# Antibody variants against a Brevundimonas DUF6894 protein

The target was the DUF6894 domain-containing protein from Brevundimonas: MPRFFFDISSDRAIRDDEGEDLADTETARDVAIRIAAELLPVHTRQLAQTGRVAIIVRDENGEIIHELECRLTTRSPGAGRH

The starting Fv, numbered sequentially along each chain, was: VH: QVQLQESGPGLVKPSETLSLTCTVSGFPVSSSSWHWVRQAPGKGLEWLGVIKSGGRTTYNTPFTSRLTISVDTSKNQFSLKLSSVTAADTAVYYCARHKFFDLPHWGQGTLVTVSS VL: EIVLTQSPDFQSVTPKEKVTITCRASQSVEFMLHWYQQKPDQSPKLLIKHASVLASGIPSRFSGSGSGTDFTLTINSLEAEDAATYYCQQKEKGQTTFGQGTKLEIK

All structures and effects described here were computed, and none was confirmed by experiment.

## CDR-H1 and the light-chain loops

The first design carried VH S31F in CDR-H1. The starting antibody had no reliable placement on the target, so the serine had no assignable partners. The variant ranked worse and was dropped. Its placement was uncertain too, leaving no contacts to explain the cost of the aromatic ring.

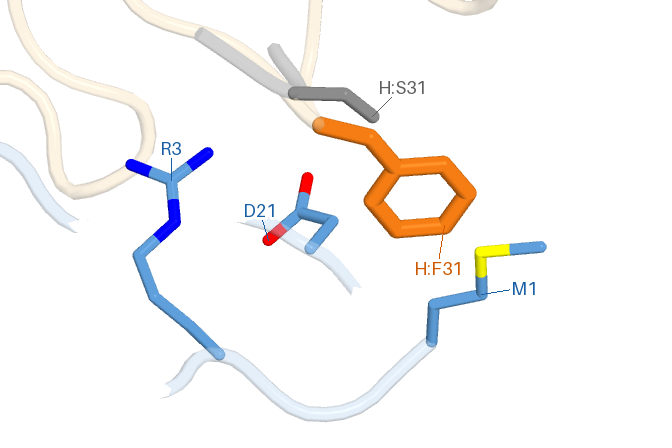
VH S31F is shown with target M1, R3 and D21, the old side chain in gray, the new one in orange and the target residues in blue. Throughout, dashed lines are the polar contacts of just the one model drawn; the text follows the consensus of the predictions, so the two can differ.

VL S28Y replaced a CDR-L1 serine whose contacts were likewise unknown. Predicted affinity stayed about level, and the model still could not dock the antibody with confidence. The starting sequence remained the baseline, the best design so far and the one on which the next changes were made.

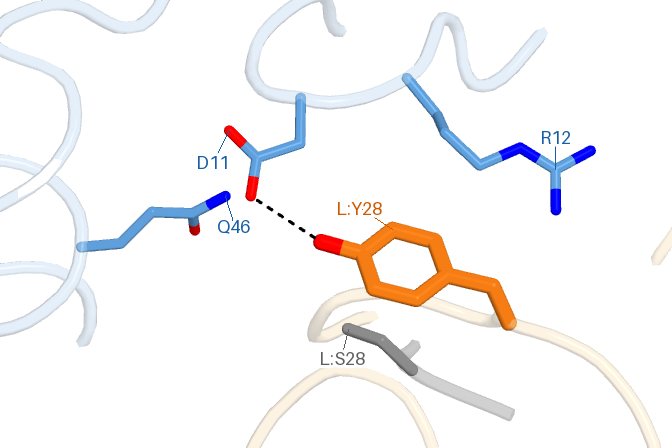
VL S28Y is shown with target D11, R12 and Q46.

VL H50Y and S52K came together in CDR-L2, where neither old residue had defined contacts. This design was predicted to bind better and became the baseline. The complex now had a credible pose: VL Y50 lay against target L39 and made a backbone hydrogen bond to target H43, while VL K52 rested on target V42 and H43. Covering this largely nonpolar helical surface probably helped, although neither change could be credited alone.

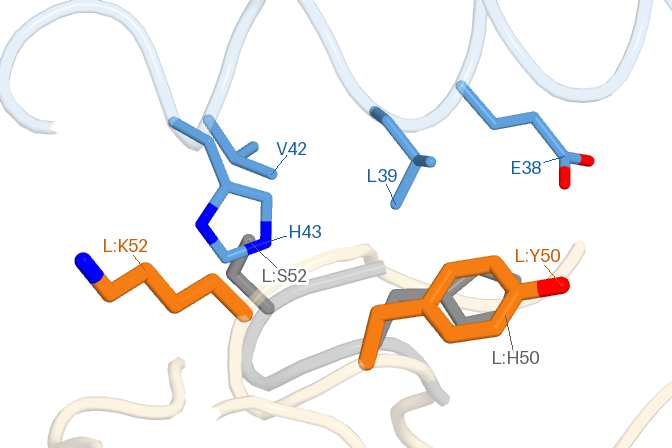
VL H50Y and S52K appear with target E38, L39, V42 and H43.

## The target's charged loops

The next design paired VH S31R with VL K91L. The serine only grazed target E20 and D21, whereas the CDR-L3 lysine formed a salt bridge with target E18. The ranking hardly moved, and the baseline stood. VH R31 gained a salt bridge to target D21 and met target R3 through packing and a backbone hydrogen bond, at the price of bringing like charges together. VL L91 had no lasting contact. Elsewhere, VH S33 gained hydrogen bonding to target E18, while VH K52, S53 and R97 lost interactions. Gains and losses may have cancelled.

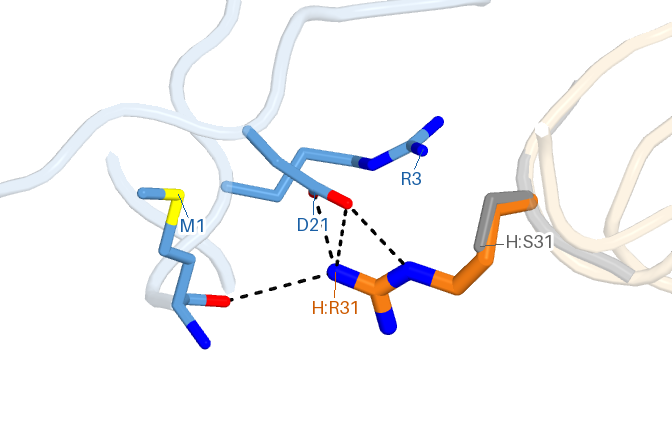
VH S31R is shown with target M1, R3 and D21, with the old binder laid onto the new pose.

VL E30D shortened a CDR-L1 glutamate that leaned on target R12 and sat near the like charge of target D11. Predicted affinity was essentially unchanged, so the glutamate stayed. The aspartate merely brushed target S10, R12 and I14, and a hydrogen bond to target E18 passed from VH H98 to VH S33. The longer acid's packing apparently counted for little.

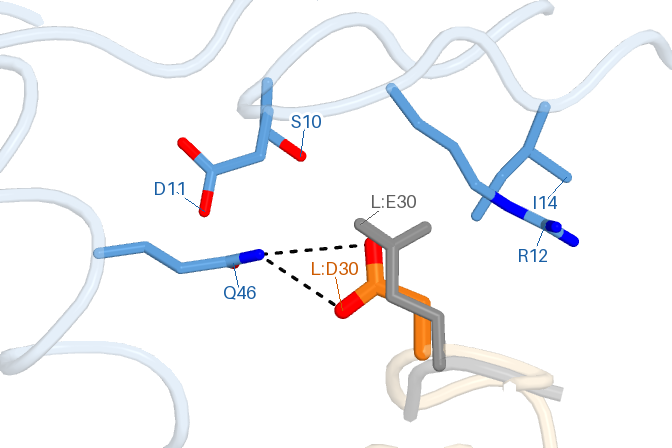
VL E30D appears with target S10, D11, R12 and I14.

VH K52L and VL K91V replaced two lysines that converged on target E18, the first by packing from CDR-H2 and the second through its salt bridge. Predicted affinity fell sharply, and the pair was discarded. No dependable pose remained. Because losing VL K91 had been tolerated earlier, suspicion fell on VH K52, though the valine or the removal of both positive charges beside an acidic loop could also have been responsible.

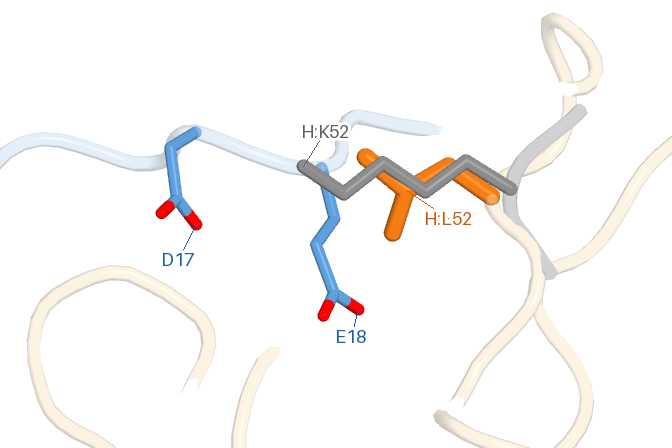
VH K52L is shown with target D17 and E18, with the variant laid onto the earlier design's pose.

In CDR-H2, VH S53N changed a serine that hydrogen-bonded to target R3 and D21. The design ranked about the same and was not kept. The asparagine gave up those bonds and simply lay against target R3, while VH S31 and S33 found hydrogen bonds to the backbone of target D21 and E18, respectively. It looked like an even trade of polar contacts.

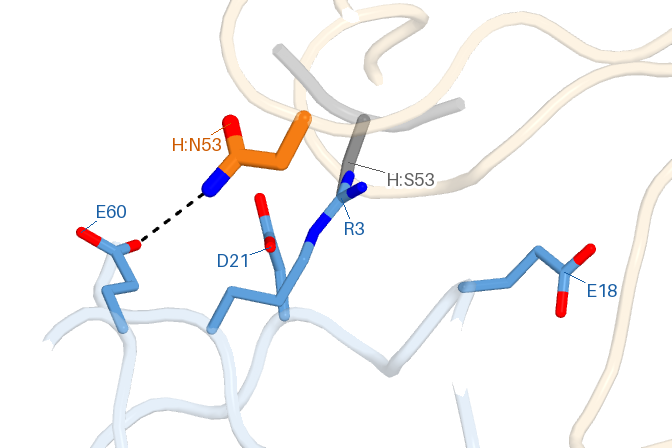
VH S53N appears with target R3, E18, D21 and E60.

## CDR-L1 and the surface around target I8

VL M32F put a ring in place of a methionine that nestled against target I14. The variant was predicted to bind worse, and methionine was retained. The model could no longer place the antibody reliably. A flexible, unbranched chain may have fitted a space that a rigid ring could not, even though both were hydrophobic.

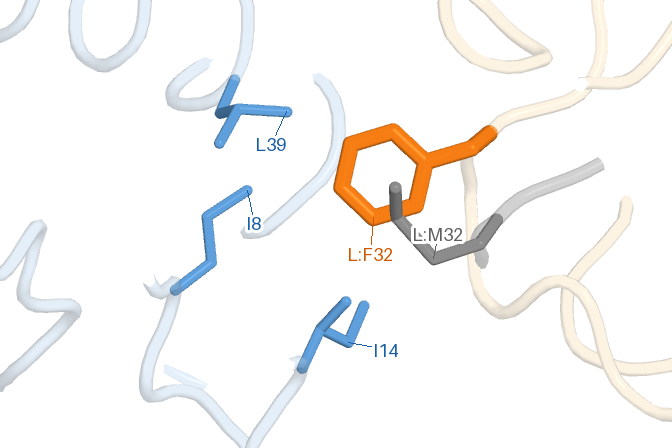
VL M32F is shown with target I8, I14 and L39.

VL E30D was then combined with VL F31I. The glutamate lay by target D11 and R12, and the phenylalanine spanned target I8, L39 and H43. By the model, this design was about as likely to bind as the baseline, which stayed in place. The pose shifted: VL I31 settled on target V42 and H43, and VL D30 remained near target D11. VH K52 gained salt bridges to target E18 and E20 and VH R56 reached target R3, while VH S53, R97 and H98 lost polar contacts. A smaller hydrophobe seemed acceptable once the interface adjusted.

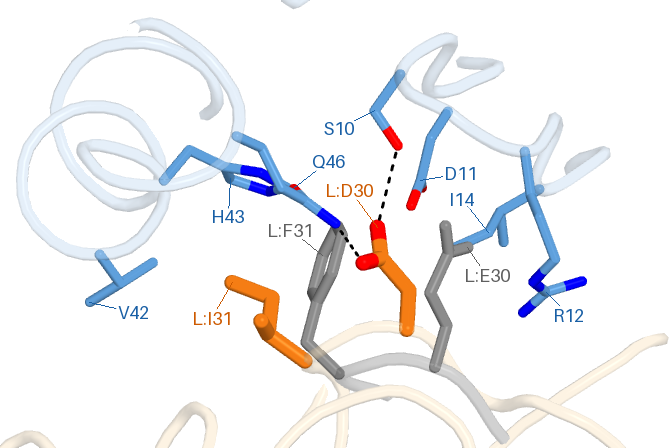
VL E30D and F31I appear with target D11, R12, V42 and H43.

VL F31S exchanged the same ring, with its contacts to target I8, L39 and H43, for a small polar group. Predicted affinity fell, and the change was dropped. The docking became uncertain. Taken with the isoleucine variant, this suggested that the position needed nonpolar bulk, though not necessarily an aromatic ring.

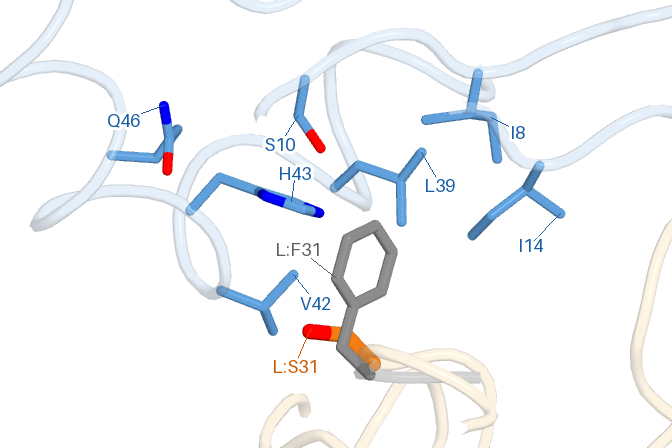
VL F31S is shown with target I8, L39, V42 and H43.

## The heavy chain around target R3, D17 and E18

VH S53D placed an acid where serine had hydrogen-bonded to target R3 and D21. Predicted affinity rose, making this the new baseline. The aspartate packed against target R3 without a modelled salt bridge, and the new bonds appeared elsewhere. VH H35 hydrogen-bonded to target E18, VH K52 formed a salt bridge with target D17, and VH R56 bonded to that residue's backbone. Since the similarly shaped asparagine had made no difference, negative charge near the arginine may have helped seat the heavy chain.

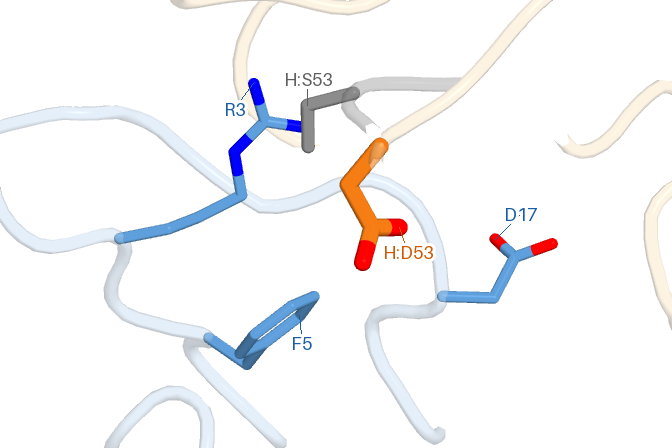
VH S53D appears with target R3, F5 and D17, with the old binder laid onto the new pose.

The following design joined VH K52L with VH H98Q. The lysine paired with target D17, and both it and the CDR-H3 histidine pressed against target E18. It ranked far worse and was set aside. The antibody adopted a different pose, with VH L52 just skimming target V42 and VH Q98 holding no stable contact. Both designs containing VH K52L had thus fared badly, consistent with the lysine anchoring the acidic loop, but neither isolated it.

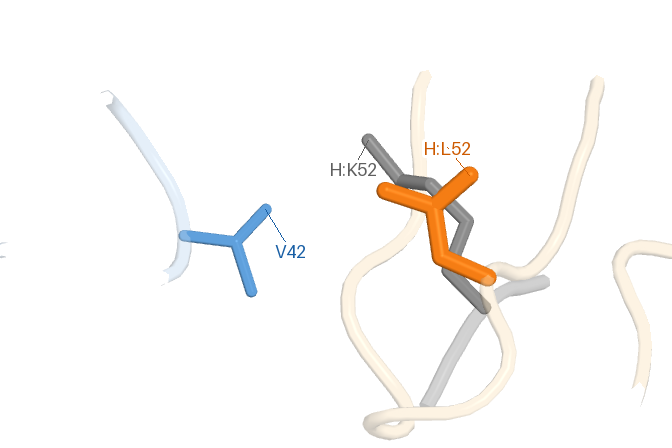
VH K52L is shown with target V42, with the old binder laid onto the new pose.

VH S33K and H35Y enlarged two CDR-H1 residues that met target E18, the serine by packing and the histidine by a hydrogen bond. The model made this design much less likely to bind, and neither change was kept. It yielded no trustworthy pose. A lysine might seem a natural partner for glutamate, but crowding could have outweighed any attraction.

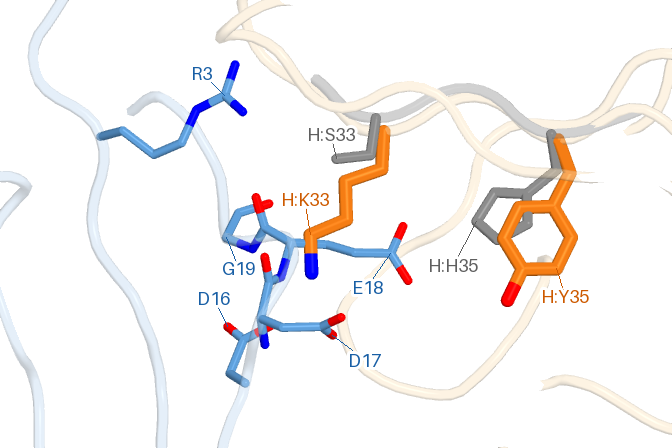
VH S33K and H35Y appear with target R3, D17, E18 and G19, with the variant laid onto the earlier design's pose.

VH S33M altered only the serine lying against target E18, leaving the histidine intact. This change was expected to reduce affinity greatly and was rejected. Again the antibody had no secure placement. With long side chains faring badly here whether charged or neutral, a shortage of room was the simplest reading.

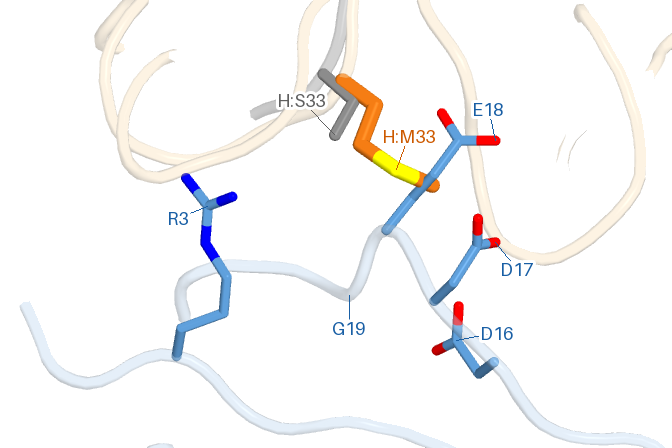
VH S33M is shown with target R3, D17, E18 and G19, with the variant laid onto the earlier design's pose.

## Light-chain contacts and the heavy-chain rim

VL M32Y replaced the methionine, which in this baseline touched both target I8 and I14. The design was predicted to bind far worse, so the baseline held. No reliable pose emerged. As with phenylalanine, the ring probably fitted poorly against the isoleucines, and a hydroxyl would be hard to satisfy in such nonpolar surroundings.

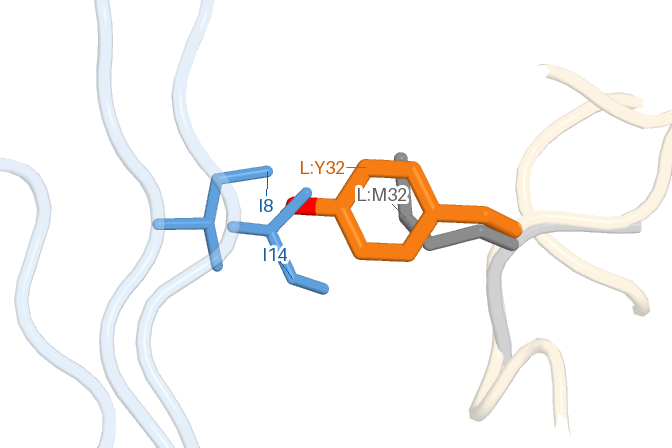
VL M32Y appears with target I8 and I14, with the variant laid onto the earlier design's pose.

VH G54K added a long, basic side chain at a CDR-H2 glycine that had no persistent contact with the target. The change was expected to enhance affinity and was carried forward. The lysine made only glancing contact with target E60. Attraction to an acidic surface was plausible, but so slight a contact did not really explain the gain.

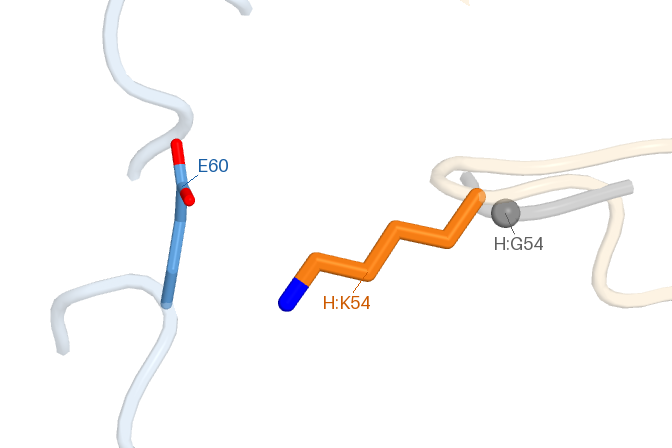
VH G54K is shown with target E60.

VH D102F was tried together with VL K52A. The CDR-H3 aspartate had no regular target partner, while the lysine lay across target V42 and H43 and hydrogen-bonded to the valine's backbone. The pair ranked better and entered the baseline. VH F102 still made no consistent target contact, and VL A52 kept only the packing against target V42. Elsewhere, VH F100 gained a backbone hydrogen bond to target E20 as VH R97 lost its salt bridge there, and VL Y50 reached target I8. The benefit may have been indirect, through loop adjustments, and could not be assigned to either change.

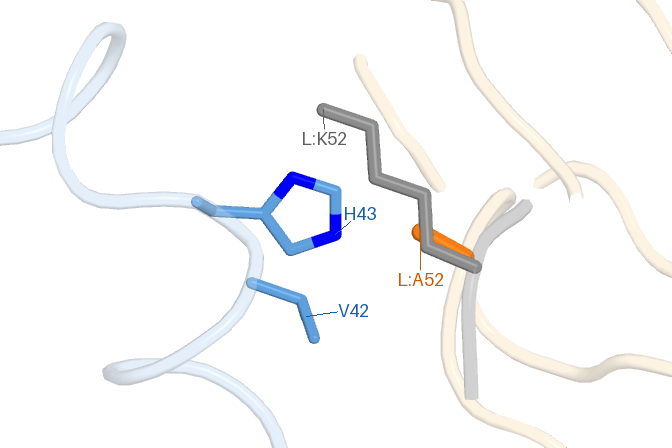
VL K52A appears with target V42 and H43.

VH D53E lengthened the acid resting against target R3. Predicted affinity held steady, and aspartate was kept. The glutamate touched the same arginine, and VH F101 picked up a contact with target I14. Charge therefore seemed to matter more than length at this position.

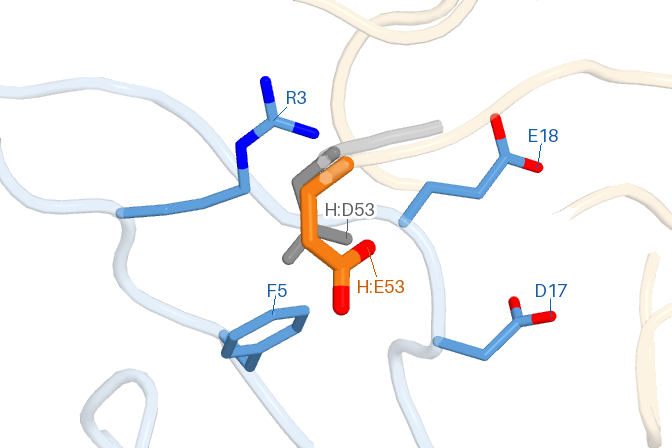
VH D53E is shown with target R3, F5, D17 and E18.

## The interface as a whole

The best design carried VH S53D, G54K and D102F with VL H50Y and S52A. It was predicted to bind far better than the start, with a confidently modelled interface.

Its sequence was: VH: QVQLQESGPGLVKPSETLSLTCTVSGFPVSSSSWHWVRQAPGKGLEWLGVIKDKGRTTYNTPFTSRLTISVDTSKNQFSLKLSSVTAADTAVYYCARHKFFFLPHWGQGTLVTVSS VL: EIVLTQSPDFQSVTPKEKVTITCRASQSVEFMLHWYQQKPDQSPKLLIKYAAVLASGIPSRFSGSGSGTDFTLTINSLEAEDAATYYCQQKEKGQTTFGQGTKLEIK

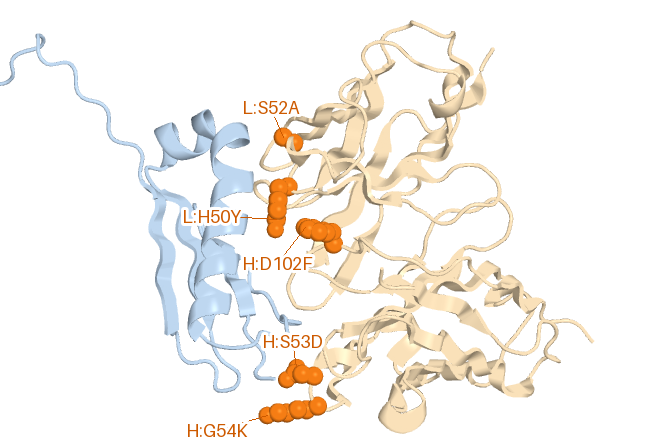
The whole final complex is shown with the target in pale blue, the binder in pale orange and the side chains that differ from the start as orange spheres.

The predictions favored a binder that met the target's acidic loop with basic and hydrogen-bonding side chains. VH K52 and VL K91 formed salt bridges with target D17, VL K91 also paired with target E18, and VH H35 and H98 hydrogen-bonded to that glutamate, although VL K91 had proved replaceable in one design. Beside them, the model preferred a small serine at VH 33, an acid at VH 53 next to target R3, and lysine over glycine at VH 54.

On the target's nonpolar surface, the predictions favored hydrophobic side chains of matching shape: a sizeable one at VL 31 and a flexible methionine at VL 32 against target I8 and I14. VL Y50 covered target I8 and L39, and alanine sufficed at VL 52 against target V42, though both arrived in paired changes. VH F100 lay on target F6, V31 and I35 and VH F101 on target I8, but neither was varied. By the model, the things to avoid were long side chains at VH 33, aromatic rings at VL 32, a small polar residue at VL 31 and, on the evidence of paired changes only, leucine in place of VH K52.